# A helical minibinder on a YwqK family antitoxin

The surface covered by the binder was a face of β-strands bearing aromatic and aliphatic side chains, bordered by charged residues and continuing into a C-terminal stretch. It belonged to a YwqK family toxin-antitoxin system antitoxin from Aureivirga, possibly one domain of the full protein.

Target sequence: MKKVLFTISVLIGLGLSAQTKEPTYEKNEDLVKVTYYHDNGEVREQGFFKDKRLHGTWVKYNSNGEKVTLGNYYNGKKVGKWLFWQDDVLKEVNYDNNQVASVSKWKEASKVAYK

Starting binder, 84 residues: QEELQELRQMVERMVQFNLLNDPRAAKIFLRRLMQEVQQGGISKEEAKKLLKLFKQKVRQARAQQGQQGEESEDEQEAEEFLQQ

The predicted pose of the binder on its target:
């Protein structure tokens, strides 16, 4: 048995108390759904691969389960509208094959006074 | 005219990304809607139609998820503002 396999087995045994959840994969024909997790076990990031390239809807979550990044890949490249949360600002970026075509911000407006 | 199209696109993004029940996204949209009316960027009539559409989409999204929800405080605020 190679020394690398022995070392991995020992590290896994020593590291069980670390409680890091490994990514999960679900295959369906030419699509692979991947899920990455935060240290607390909640979903951190989820998306798809097609032909080993990033594809379809991709979503990132903060540790409270709120979506903080959303968008689409096609053939490994960012396409269309992407949404990014940063604090209380929602940024919308339009991509054309990974190239930024436009950027806009959905800023929370000041509360409107009545009357 | 650009203001109304921008607000419609915000609703489209919320539908696209299943954010209609996300209070952060809804708050941004609803407050921008009221601000545009206050600043004369859109008319109250245009805003009322868009708010009605938004509320319909929220109800549809909640029903599809098997959820029952009350109108949010931000939705109520926008409704009251537009009824001046």

All structures and outcomes here were computed, and no affinity was measured. Each mutant was made from, and compared with, the best design up to that point, called the parent sequence. Its changes were carried forward only if it ranked higher.

## The first two helices and their connecting loop

The R24M mutant's predicted affinity for the target was far lower than that of the parent sequence. From binder helix 2, Arg24 had formed a salt bridge with target Glu66, hydrogen-bonded to the backbone of Lys67 and rested against Trp85. Methionine offers a long, flexible chain but neither charge nor a hydrogen-bond donor. The mutant could not be placed reliably, suggesting that the polar tip mattered.

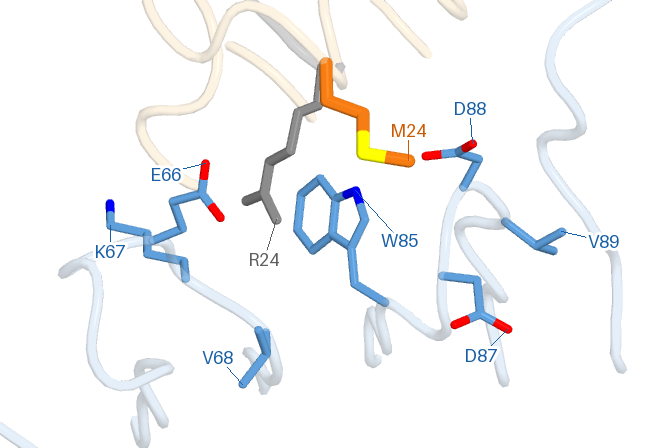
R24M overlaid on the earlier pose near target Glu66, Lys67 and Trp85, with the old side chain gray, the new one orange and target residues blue. Only one of the repeated predictions is pictured each time, with dashes for its possible hydrogen bonds; a bond that most other predictions lack is treated as absent in the text.

In terms of predicted binding, F17Y+L19G+E80L was a large step backward. Binder Phe17 had lain against target Leu70, Gly71 and Leu83, and Leu19 against Lys67, Leu70 and Trp85, while binder Glu80 only grazed target Tyr114. Adding a hydroxyl and deleting a side chain could both have disturbed the nonpolar patch, but no dependable pose emerged and the changes could not be judged separately.

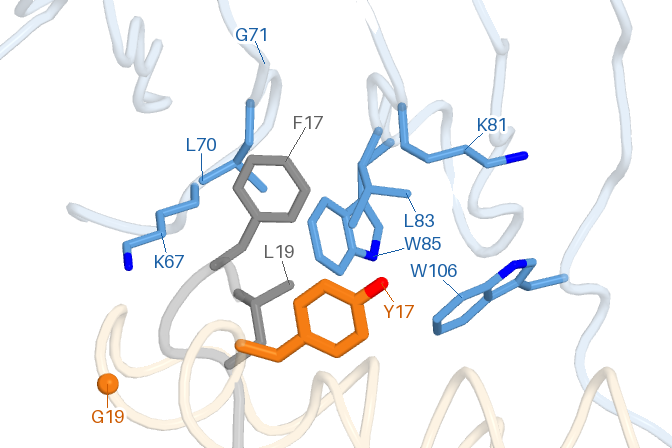
F17Y and L19G overlaid on the earlier pose near target Lys67, Leu70, Leu83 and Trp85.

For F17M+R31Q+Q84R, the model expected binding to fall. The mutant replaced the ring at binder position 17 and removed the charge with which Arg31 had paired with target Glu108. Binder Gln84 had hardly reached target Lys115. The binding geometry was uncertain, and no single change could be blamed.

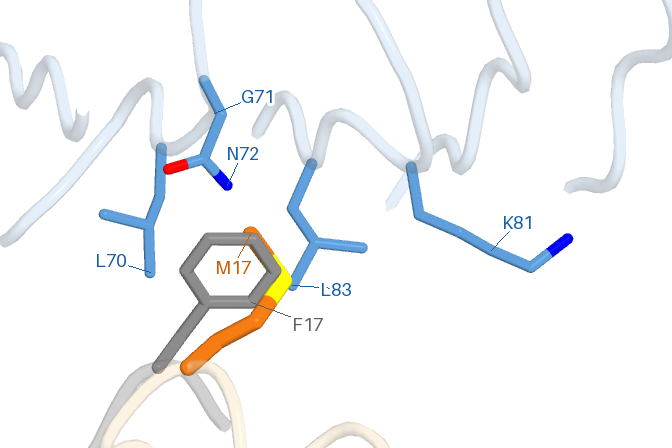
F17M beside target Leu70, Lys81 and Leu83.

With Q9R, modelled affinity was about the same as that of the parent sequence. Neither glutamine nor arginine at this helix 1 position made a lasting contact, consistent with the neutral result. Elsewhere, target Trp85 exchanged its contact with binder Leu19 for one with Ile28. The change was not kept.

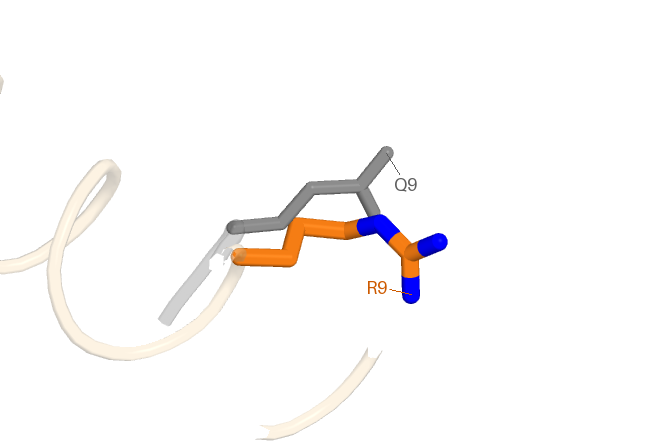
Q9R, with no target residue near enough to be drawn.

R24F was a severe setback for predicted binding and left no trustworthy pose. Phenylalanine might in principle stack on target Trp85, but it cannot pair with Glu66 or donate a hydrogen bond to the Lys67 backbone. Together with the methionine mutant, this implied that nonpolar bulk could not substitute for binder Arg24.

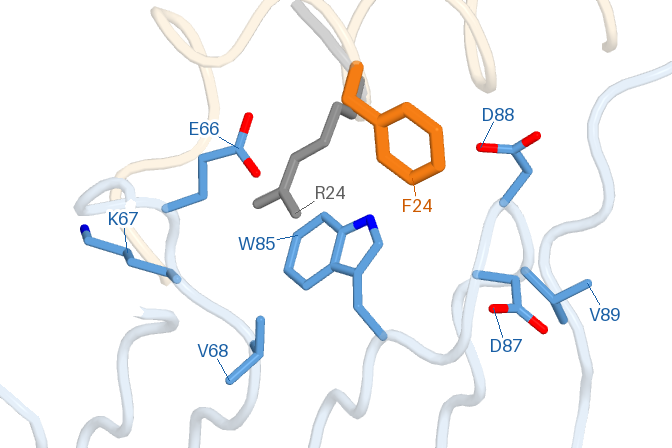
R24F overlaid on the earlier pose near target Glu66, Lys67 and Trp85.

For I28Q, binding was expected to drop sharply. Ile28, in binder helix 2, had nestled against target Trp106 and Glu108, and the mutant had no well-defined placement. An amide is costly to shield from water without hydrogen-bond partners, which probably made glutamine a poor replacement beside the tryptophan.

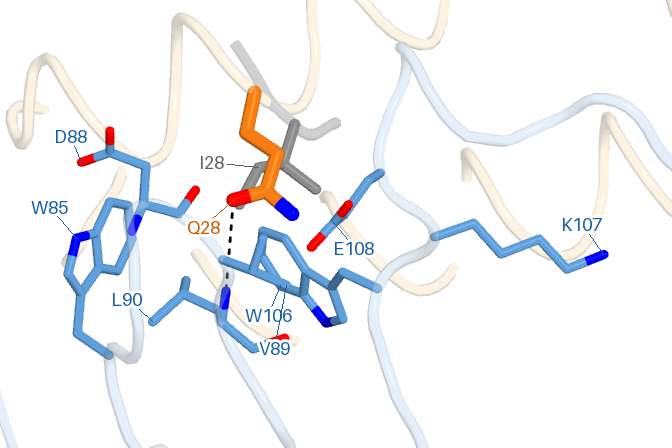
I28Q among target Trp85, Leu90, Trp106 and Glu108.

The computed affinity of F17G+K27F+F81E was far below that of the parent sequence. The binder gave up the Phe17 ring on target Leu70 and Leu83, the Lys27 salt bridge to target Glu108, and the Phe81 ring on target Val112 and Tyr114. Any of these losses could have contributed, and no reliable complex was obtained to distinguish them.

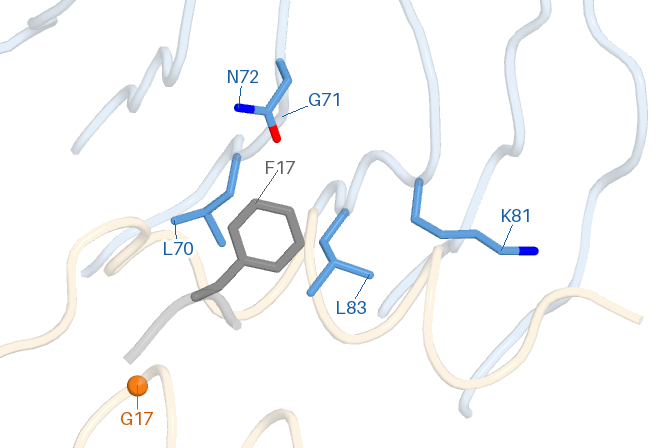
F17G overlaid on the earlier pose near target Leu70, Gly71 and Leu83.

## Helix 1 across the strands

In terms of predicted binding, M10F was an improvement, and it became the parent sequence. Binder Met10 had touched target Trp106, whereas Phe10 reached both Trp106 and Leu90. The broad, rigid ring probably covered this hydrophobic surface more fully. Binder Ile28 also gained contacts with target Trp85 and Lys107. The gain came despite the loss of the Lys27 salt bridge and of the binder's contacts from Arg13 to target Trp106 and from Leu19 to target Trp85.

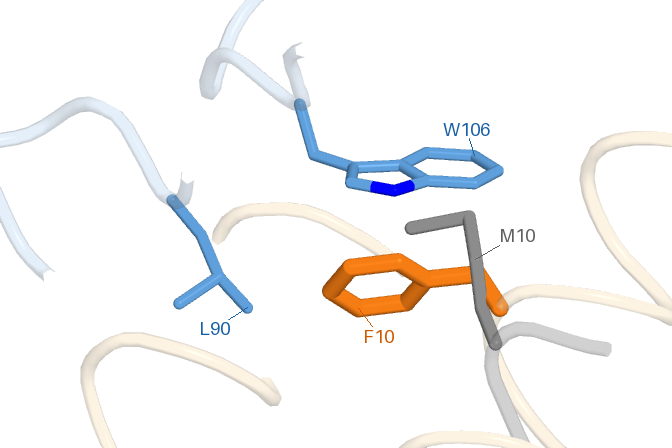
M10F beside target Leu90 and Trp106.

For R13L+F17M+L19Q, the model expected binding to rise, and all three changes were carried forward. Binder Arg13 had formed a salt bridge with target Glu92 but sat near the like charge of Lys81. Leu13 kept touching both and added Leu83 and Trp106, plausibly trading mixed electrostatics for nonpolar packing. Binder Met17 retained the phenylalanine's contacts with target Leu70, Lys81 and Leu83, and Gln19 settled on Leu70, which Leu19 had by then only brushed.

Binder Met14 and Gln16 gained contacts with target Leu90 and Lys81, respectively, while the hydrogen bond from binder Asn18 to target Lys67 and some packing by binder Arg24 and Ala25 disappeared. The credit belonged to the combination.

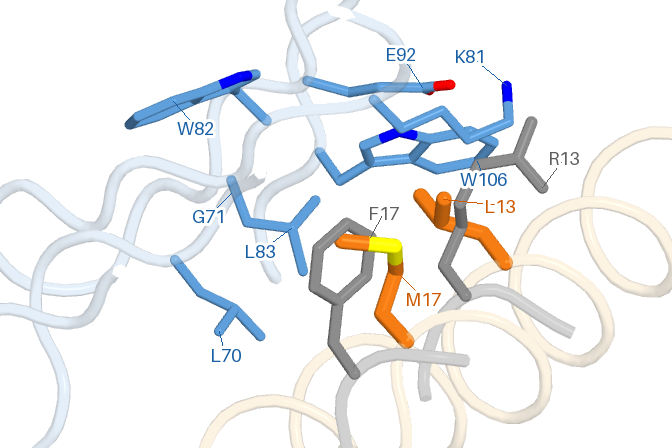
R13L and F17M near target Leu70, Lys81, Leu83, Glu92 and Trp106.

## Helix 2 and the target's C-terminal stretch

The predicted affinity of Q35E was essentially that of the parent sequence, which stayed in place. Glutamate lay against target Ala109 just as binder Gln35 had. The two side chains are similar in shape, and the new charge apparently met neither a partner nor an obstacle.

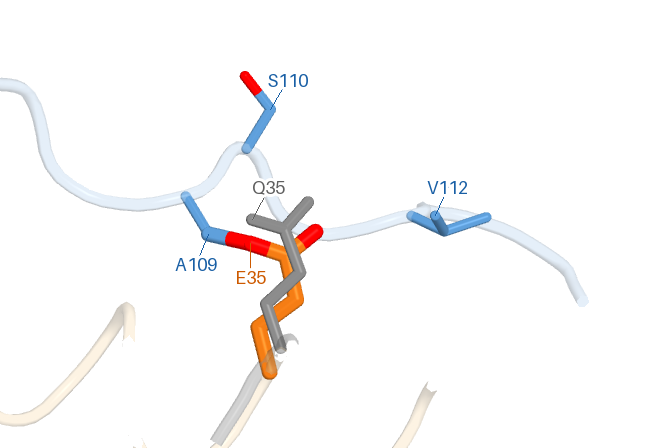
Q35E near target Ala109, Ser110 and Val112.

I28K was a major loss for modelled binding. Binder Ile28 was by now surrounded by target Trp85, Trp106, Lys107 and Glu108, and with lysine no convincing pose remained. The nearby glutamate did not appear to compensate for placing a charge among the tryptophans. As with glutamine, the likely problem was a polar group at a site suited to a branched hydrocarbon.

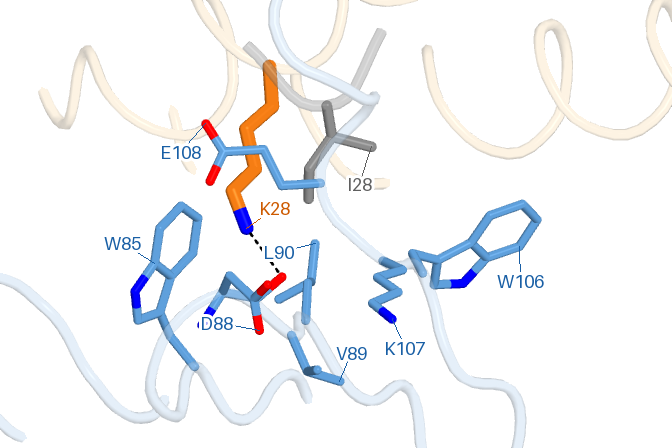
I28K among target Trp85, Trp106, Lys107 and Glu108.

## The hydrophobic face and its charged borders

For Q19F, the model expected binding to weaken. In the binder's loop, Gln19 had contacted target Leu70, whereas phenylalanine lay against Lys67 and Leu83. Binder Gln16 and Met17 both lost touch with target Lys81. The bulky ring may have shifted the end of helix 1, offsetting any benefit from added hydrophobic surface.

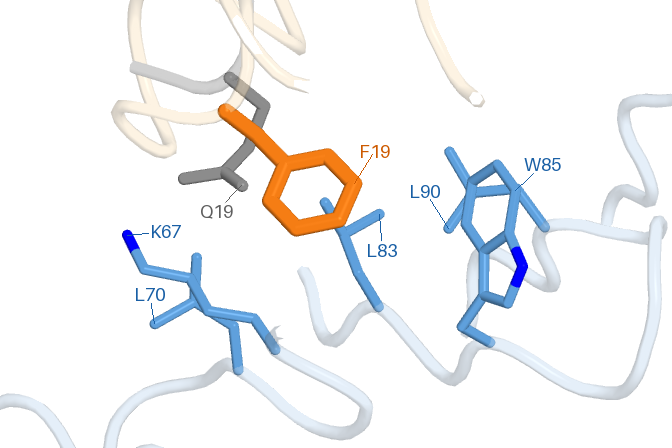
Q19F near target Lys67, Leu70 and Leu83.

The L13H+M17F+F81V mutant had a lower predicted affinity than the parent sequence. Binder His13 hydrogen-bonded to target Glu92 but lacked the leucine's contacts with Leu83 and Trp106. Phe17 touched the same target residues as Met17, and binder position 81 moved from target Val112 to Tyr114. Binder Ala25 regained target Trp85, while Glu6 and Gln16 lost target Trp106 and Lys81, respectively. Poorer packing at position 13 was a plausible cause, though it was not isolated.

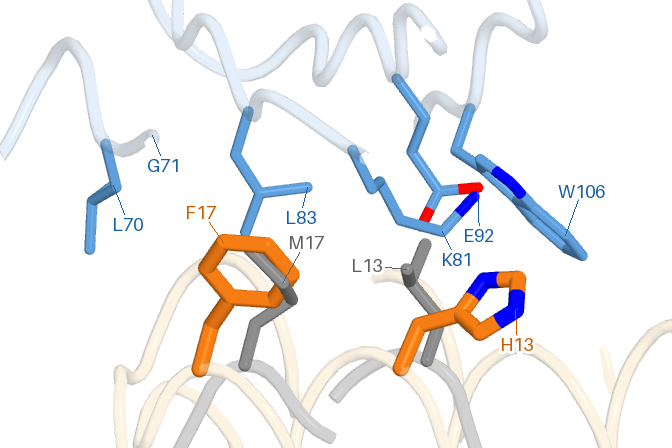
L13H and M17F near target Leu70, Lys81, Leu83, Glu92 and Trp106.

K27E set predicted binding back a long way. Binder Lys27 had still rested against target Glu108, although their salt bridge was gone. Glutamate kept that contact but brought two negative charges together, and binder Glu6 lost its contact with target Trp106. Repulsion was the likeliest explanation, so charge seemed to matter here even without a salt bridge to break.

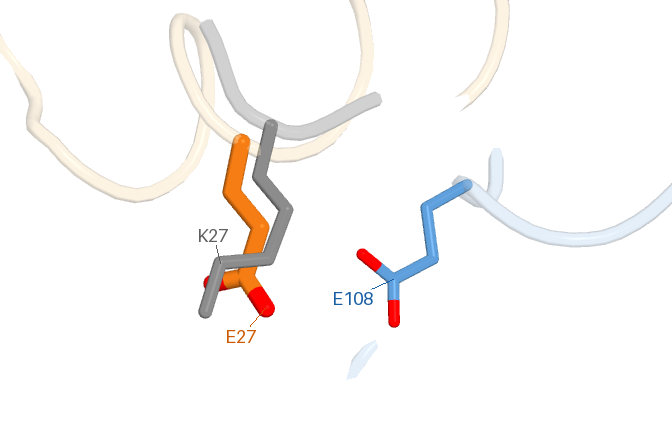
K27E beside target Glu108.

For F10V+R24V+R32Y, computed binding fell steeply, and the complex could not be modelled with confidence. Valine was presumably too short to span target Leu90 and Trp106 as binder Phe10 had. At binder position 24 it could not supply arginine's hydrogen bond to the target Lys67 backbone. Binder Arg32 had made only marginal contact. The result agreed with the earlier mutants at positions 10 and 24 without apportioning the loss.

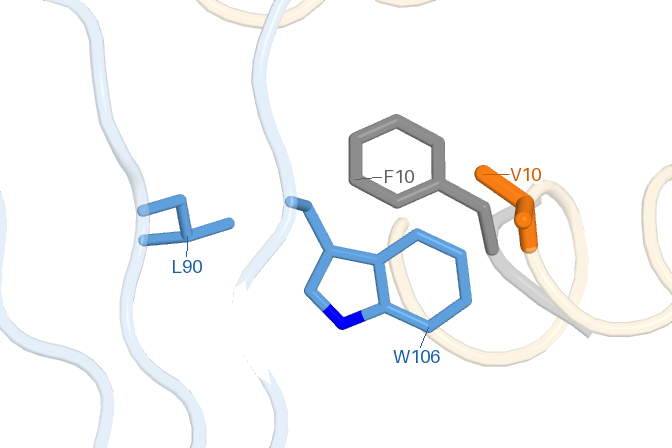
F10V overlaid on the earlier pose beside target Leu90 and Trp106.

The expected affinity of M17R was much lower than that of the parent sequence. Arginine still touched target Leu70 and Leu83 and added a hydrogen bond to Asn72. However, binder positions 13, 16 and 17 all lost contact with target Lys81. A positive charge over two leucines and near a lysine probably cost more than the hydrogen bond returned.

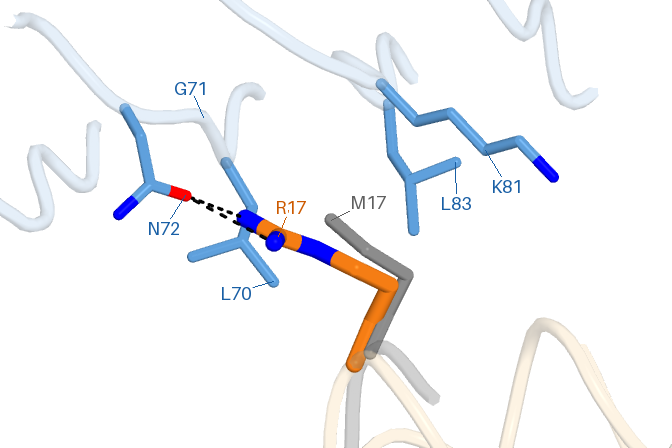
M17R near target Leu70, Asn72, Lys81 and Leu83.

Q9R, tried again on the current parent sequence, was an improvement in predicted binding and was kept. Where binder Gln9 had no persistent contact, Arg9 now formed a salt bridge with target Glu92 and lay on Trp106, despite the nearby charge of Lys81. Binder Arg31 also gained contacts with target Ala109 and Lys111. When this change had been neutral, binder Arg13 was paired with Glu92. Its replacement by leucine may have freed that partner, although other positions had changed too.

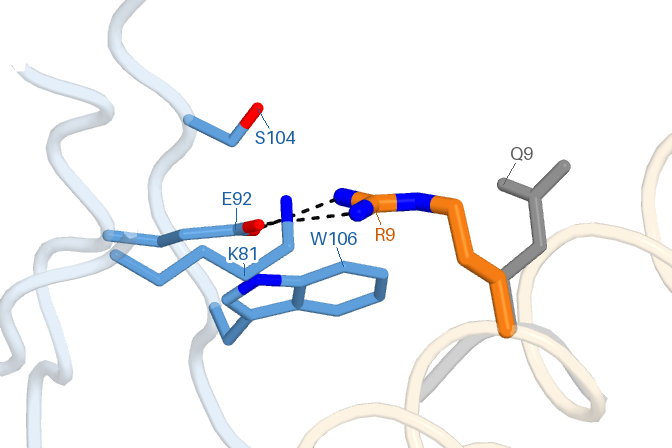
Q9R near target Lys81, Glu92 and Trp106.

## What the target wants from a binder

The best design carried Q9R+M10F+R13L+F17M+L19Q. It ranked far above the starting binder, and its interface was predicted with confidence.

Final binder sequence: QEELQELRRFVELMVQMNQLNDPRAAKIFLRRLMQEVQQGGISKEEAKKLLKLFKQKVRQARAQQGQQGEESEDEQEAEEFLQQ

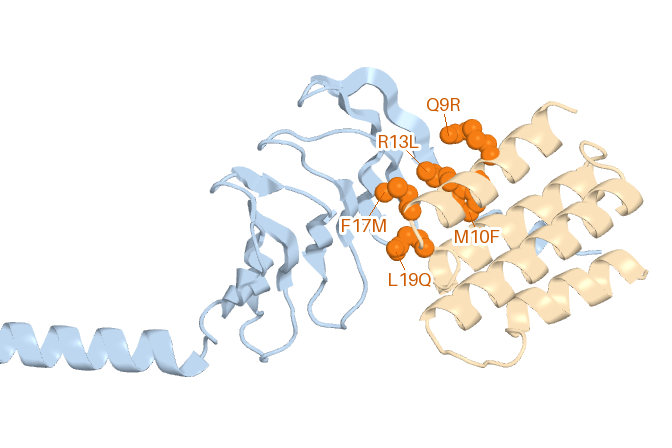
The final complex, with the target pale blue, the binder pale orange and side chains differing from the start shown as orange spheres.

The predictions favored nonpolar side chains over target Leu70, Leu83, Trp85, Leu90 and Trp106. On the binder, this meant an aromatic ring at position 10 and isoleucine at 28, along with leucine at 13 and methionine at 17, which arrived together with glutamine at 19.

Around that core, they favored positive charges on the binder: Arg9 for target Glu92, Arg24 for the backbone of target Lys67, and Lys27 and Arg31 beside target Glu108, although position 31 was never varied alone. Binder Met34, Gln38, Glu77 and Phe81 gathered around target Tyr114, but their individual value was untested. Binder position 35 accepted either glutamine or glutamate.

The predictions argued against glutamine or lysine at binder position 28, arginine at 17, phenylalanine at 19, a nonpolar residue at 24 and a negative charge at 27. A new hydrogen bond was not enough when packing was lost with it, and the value of a charge appeared to depend on which neighbors the binder already carried.